# Shaping a nanobody against 5-keto-D-gluconate 5-reductase

The target is 5-keto-D-gluconate 5-reductase from *Escherichia coli*: MNDLFSLAGKNILITGSAQGIGFLLATGLGKYGAQIIINDITAERAELAVEKLHQEGIQAVAAPFNVTHKHEIDAAVEHIEKDIGPIDVLVNNAGIQRRHPFTEFPEQEWNDVIAVNQTAVFLVSQAVTRHMVERKAGKVINICSMQSELGRDTITPYAASKGAVKMLTRGMCVELARHNIQVNGIAPGYFKTEMTKALVEDEAFTAWLCKRTPAARWGDPQELIGAAVFLSSKASDFVNGHLLFVDGGMLVAV

The starting nanobody, numbered sequentially along its chain, is: EVQLVESGGGLVQPGGSLRLSCAASGFNISVFVMAWFRQAPGKEREGVSGIRPDDGYTYYADSVKGRFTISSDNAKNTVYLQMNSLRPEDTAVYYCARGLDLDSYWSRPEDYPYWGKGTLVTVSS

All structures here are computed, and the effect of each change is inferred from those predictions rather than measured.

## CDR3, CDR1 and the target's Leu199 to Trp208 stretch

The first design changes the binder's serine 30 to aspartate and leucine 102 to proline. It is predicted to bind more strongly than the starting sequence. Position 30 makes no lasting contact either way, while Pro102 keeps the leucine's contact with target Arg99 and adds target Leu199. That extra nonpolar contact may explain the gain, though the two changes are not tested separately. Both enter the parent sequence, the best design so far.

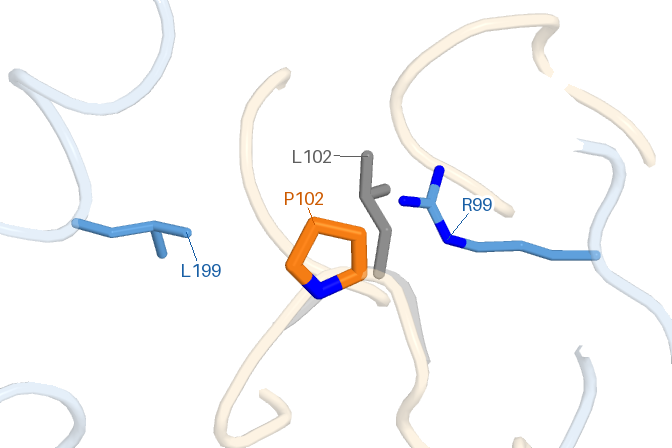
Leucine 102 to proline beside target Arg99 and Leu199, with the old side chain gray, the new one orange and target residues blue. Each close-up shows one of several predicted models, with close polar atoms joined by dashes; a bond that most other predictions lack is treated as absent in the text.

Judged against the parent sequence, changing leucine 100 to valine gives a much looser predicted hold. Binder Leu100 rests on a hydrophobic patch formed by target Ala204, Phe205 and Trp208. With valine, the nanobody cannot be placed reliably, perhaps because a side chain one carbon shorter cannot span the patch.

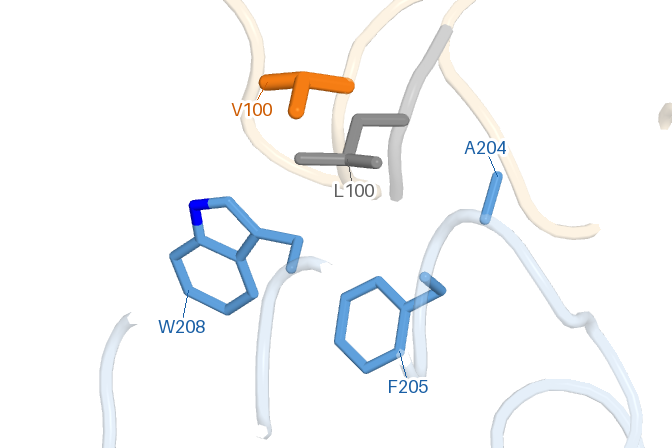
Leucine 100 to valine, with target Ala204, Phe205 and Trp208.

With the parent sequence as the baseline, changing phenylalanine 32 to tyrosine and tyrosine 114 to phenylalanine sharply lowers predicted affinity. In the parent, Phe32 lies against target Leu199 and Asp202, and Tyr114 against target Ala204. One ring gains a hydroxyl and the other loses one, but the modelled complex is too uncertain to show which matters.

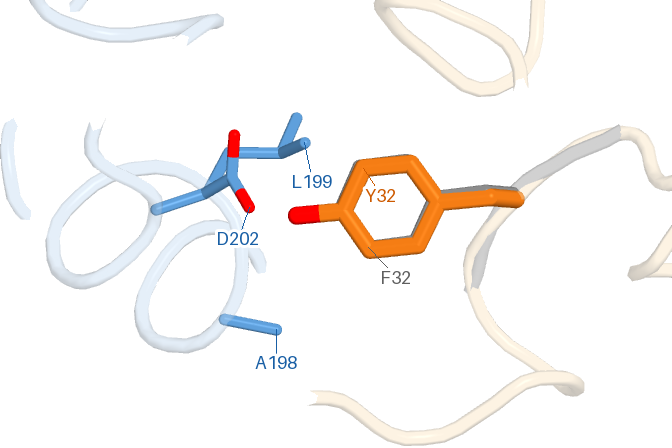
Phenylalanine 32 to tyrosine, overlaid on the parent's pose, with target Ala198, Leu199 and Asp202.

## Around the target's Pro101 and Ala204

The next design changes tyrosine 105 to methionine, and is expected to bind more strongly than the parent sequence. Tyrosine touches only target Pro101, whereas methionine also reaches target Asp153 and Thr154. A slender, flexible side chain probably fits between these two target loops more easily than a rigid ring. Met105 is carried forward.

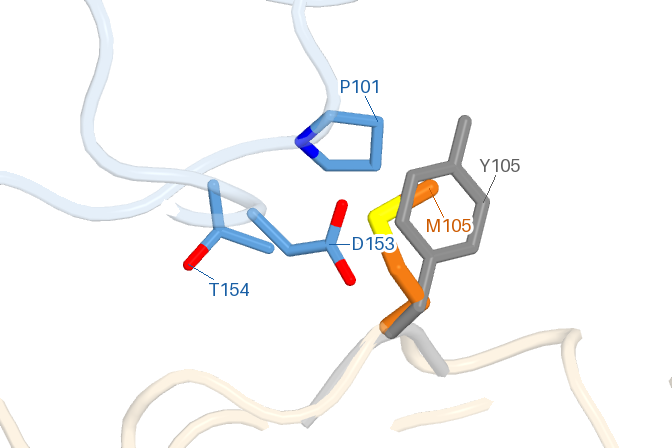
Tyrosine 105 to methionine, with target Pro101, Asp153 and Thr154.

Compared with the parent sequence, changing tyrosine 57 to valine and leucine 100 to isoleucine loosens the modelled hold. Val57 still meets target His100, as the tyrosine does. Ile100 keeps target Ala204 and Phe205 but loses Trp208. Isoleucine, like valine, branches next to the backbone, so this patch may prefer leucine's more distant branch, although the change at 57 could also contribute.

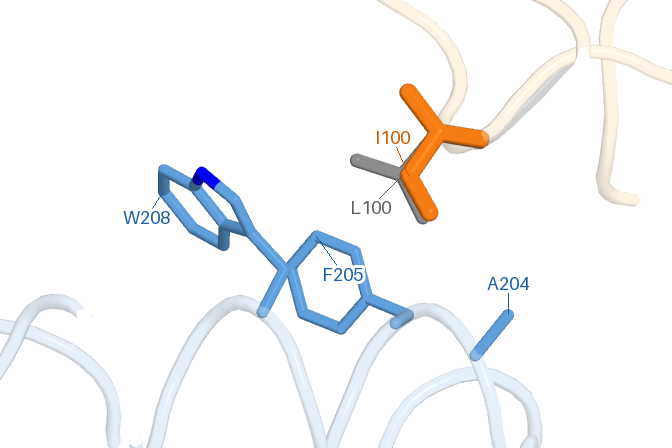
Leucine 100 to isoleucine, with target Ala204, Phe205 and Trp208.

Changing tyrosine 59 to asparagine keeps predicted affinity near that of the parent sequence. Tyr59 hydrogen-bonds to the target's Arg99 backbone and His100, and leans on His100 and Pro101. Asn59 instead bonds to target Glu104, while binder Trp106 loses its contacts with target Pro101 and Glu104. The new bond may offset these losses, or the old contacts may be worth little. The parent keeps Tyr59.

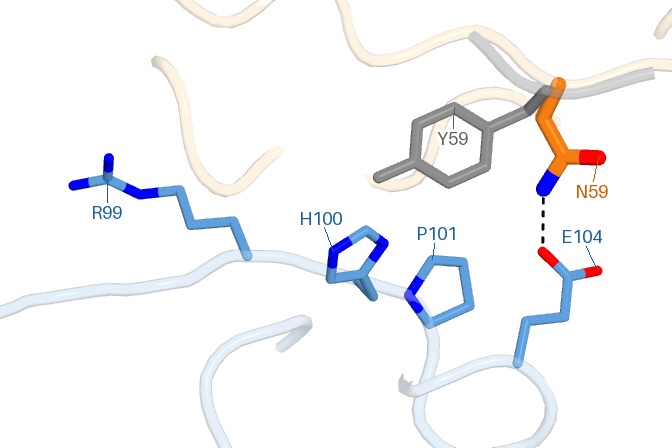
Tyrosine 59 to asparagine, with target Arg99, His100, Pro101 and Glu104.

Another design changes serine 104 to threonine and proline 113 to valine. It is predicted to bind more strongly than the parent sequence. Either residue at 104 only grazes target Thr154, and either residue at 113 sits against target Ala204, so the contacts do not explain the gain. Both changes are carried forward.

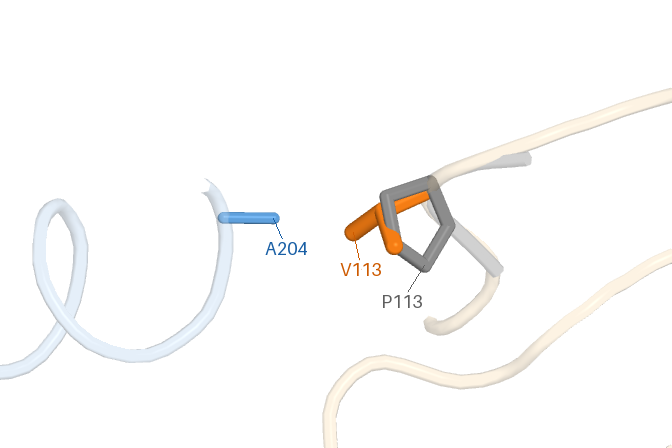
Proline 113 to valine, with target Ala204.

## The target's Arg99 loop

Against this parent sequence, changing arginine 52 to glutamine makes the predicted hold far looser. Binder Arg52 lies along target Arg99 and His100, hydrogen-bonding to the former's backbone and to the latter. Gln52 bonds instead to the backbone of target Gln97, and the nanobody shifts.

New contacts form, linking binder Asp55 and Tyr57 to the target's Arg98, and Tyr57 to target Glu109. However, binder Tyr57 leaves target His100, Tyr59 loses its hydrogen bond to that histidine, and Asp54 loses the salt bridge it makes with target Arg99 in the parent. The long arginine seems to keep CDR2 aligned on this loop.

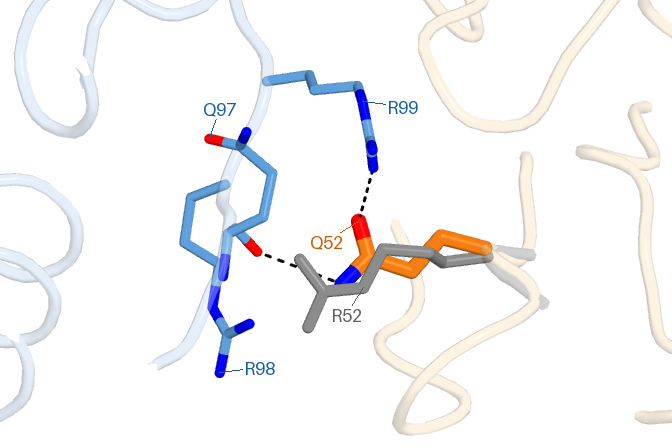
Arginine 52 to glutamine, with the old binder overlaid on the new pose beside target Gln97, Arg98 and Arg99.

Relative to the parent sequence, changing proline 102 to glutamate and tryptophan 106 to tyrosine greatly lowers computed affinity. Glu102 gains a salt bridge with target Arg99 but gives up target Leu199. Tyr106 only brushes target Glu104, where tryptophan offers a hydrogen bond and also covers target Pro101. The binder's Tyr59 loses its bond to target His100, and its Leu100 and Asp103 lose packing against target Ala204 and Arg152, respectively. One new charge pair apparently cannot repay such widespread disruption.

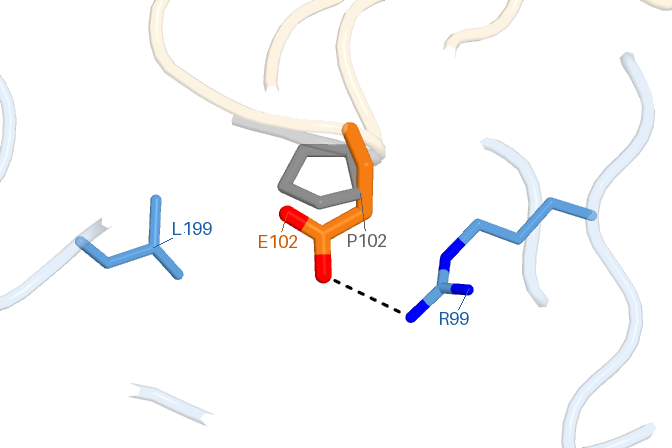
Proline 102 to glutamate, with target Arg99 and Leu199.

The next design changes arginine 52 to tyrosine and tryptophan 106 to phenylalanine. It is expected to bind more weakly than the parent sequence. Tyr52 leaves target Arg99 and His100 for Thr154, and Phe106 loses target Pro101 and Glu104 without finding a stable partner. Both replacements remove hydrogen bonds to this loop, a plausible cost that cannot be assigned to either alone.

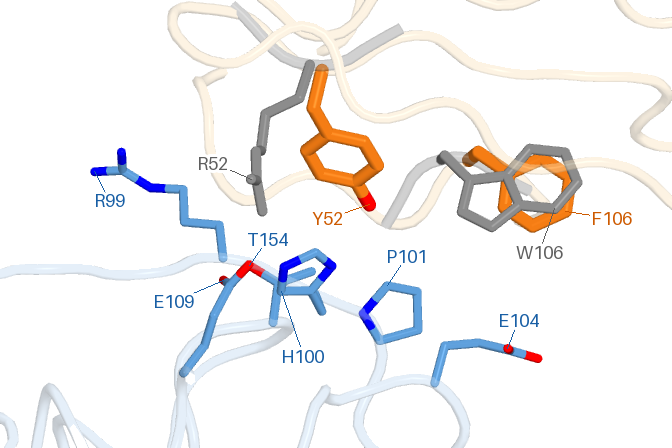
Arginine 52 to tyrosine and tryptophan 106 to phenylalanine, with target Arg99, His100, Pro101, Glu104 and Thr154.

## Charges facing CDR3

Judged against the parent sequence, changing the binder's arginine 98 to asparagine leaves a much looser predicted hold. The arginine forms a salt bridge with target Asp202, which short, neutral asparagine cannot reproduce. No dependable binding arrangement emerges, suggesting that this pair helps anchor CDR3.

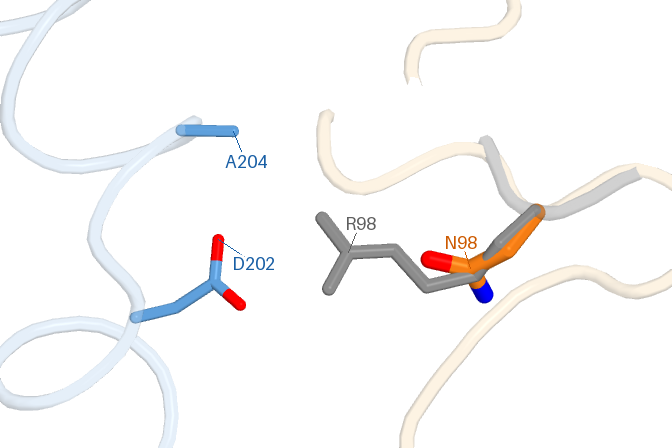
Binder arginine 98 to asparagine, overlaid on the parent's pose, with target Asp202 and Ala204.

Taking the parent sequence as the baseline, changing aspartate 101 to threonine and arginine 108 to tyrosine lowers predicted affinity. Thr101 stays against target Phe205 but lacks the aspartate's salt bridge to target Arg152. Tyr108 has no lasting contact to replace the arginine's bridge to target Asp153, and binder Leu100 slips off Phe205. Removing two charge pairs is a likely cause, though their separate shares are unknown.

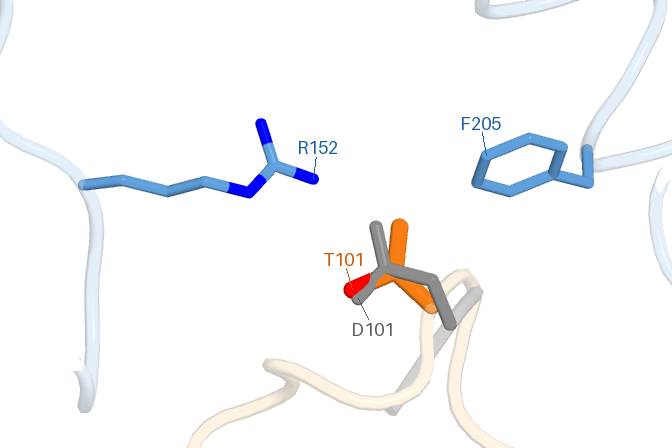
Aspartate 101 to threonine, with target Arg152 and Phe205.

Another design changes tyrosine 57 to arginine and aspartate 103 to proline. It is predicted to bind far more weakly than the parent sequence, and its position on the target is uncertain. In the parent, Tyr57 touches target His100, while Asp103 pairs with target Arg99 and Arg152 and makes a backbone hydrogen bond to target Thr154. Proline has neither a charge nor a backbone NH, and Arg57 may bring positive charge close to target arginines. Either change could be responsible.

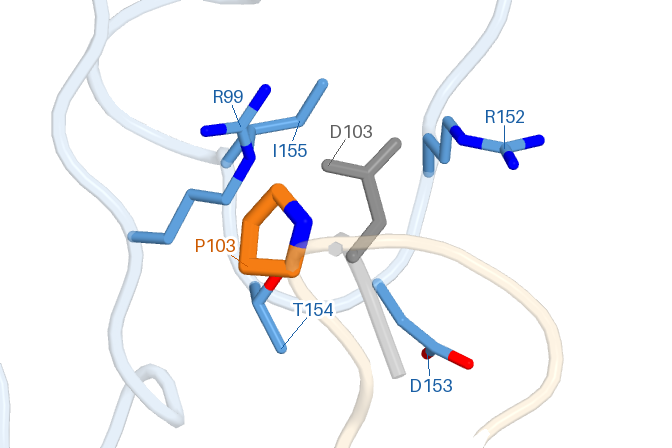
Aspartate 103 to proline, overlaid on the parent's pose, with target Arg99, Arg152 and Thr154.

## Where CDR2 and CDR3 meet target Arg99

Compared with the parent sequence, changing aspartate 54 to glutamate leaves the modelled hold about the same. The longer side chain loses the salt bridge to target Arg99, and binder Arg52 loses its hydrogen bond to target His100, while binder Tyr57 gains one to target Glu109. The lost bonds appear dispensable or replaceable. The parent keeps Asp54.

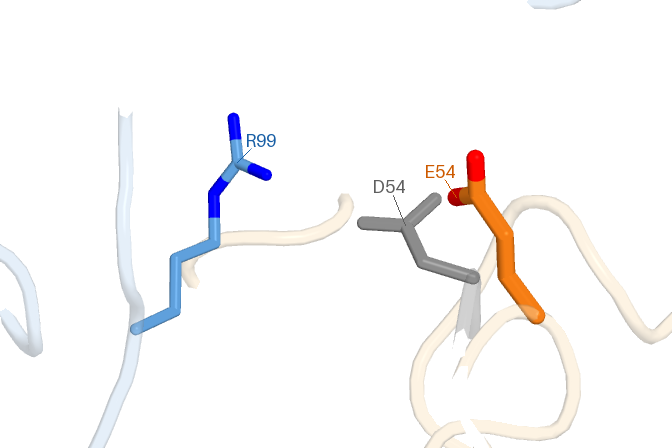
Aspartate 54 to glutamate, with target Arg99.

Relative to the parent sequence, changing proline 102 to isoleucine lowers predicted affinity. Ile102 retains target Arg99 but misses Leu199. Binder Arg52 also loses its packing against target Arg99 and its bond to target His100, and the salt bridge from binder Asp54 disappears. Of the four residues tried at 102, only proline reaches Leu199, perhaps because its ring holds the loop in a suitable shape.

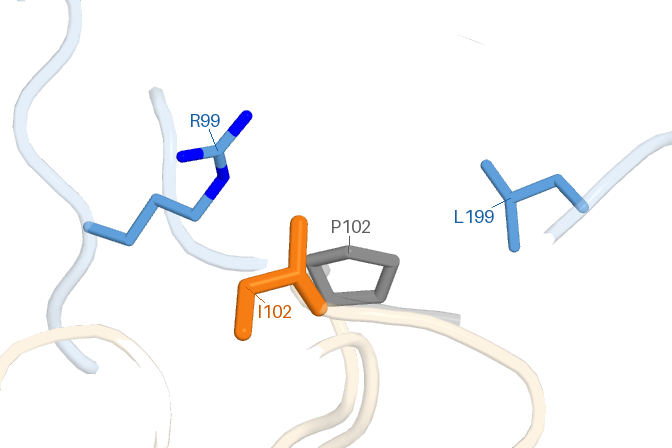
Proline 102 to isoleucine, with target Arg99 and Leu199.

## The whole interface

The best design combines serine 30 to aspartate, leucine 102 to proline, serine 104 to threonine, tyrosine 105 to methionine and proline 113 to valine. It is predicted to bind far more strongly than the starting nanobody, with a confidently modelled interface.

Its sequence is: EVQLVESGGGLVQPGGSLRLSCAASGFNIDVFVMAWFRQAPGKEREGVSGIRPDDGYTYYADSVKGRFTISSDNAKNTVYLQMNSLRPEDTAVYYCARGLDPDTMWSRPEDYVYWGKGTLVTVSS

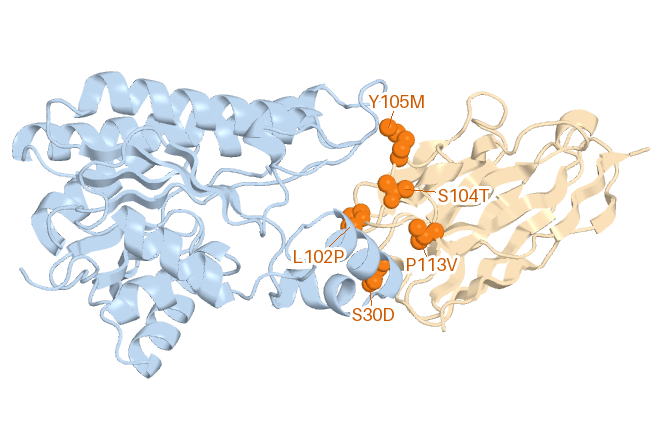
The final complex, with the target pale blue, the binder pale orange and side chains that differ from the start as orange spheres.

The predictions favor a binder that joins the target's hydrophobic patch to its neighboring charged loops. Single changes give the clearest evidence: leucine at binder position 100 for target Ala204, Phe205 and Trp208, arginine at 98 for target Asp202, and arginine at 52 for target Arg99 and His100. They also favor proline at 102 to reach target Leu199, and flexible methionine at 105 between the target's Pro101 and Thr154 loops.

Paired changes argue more tentatively for keeping the binder's acidic Asp101 and Asp103 opposite target arginines, its basic Arg108 opposite target Asp153, and its existing aromatic residues at 32, 57, 106 and 114. Positions 54 and 59 each tolerate the one alternative tried. The predictions disfavor early branching at binder position 100, neutral replacements for its anchoring arginines, and trading a well-fitted loop for one extra salt bridge.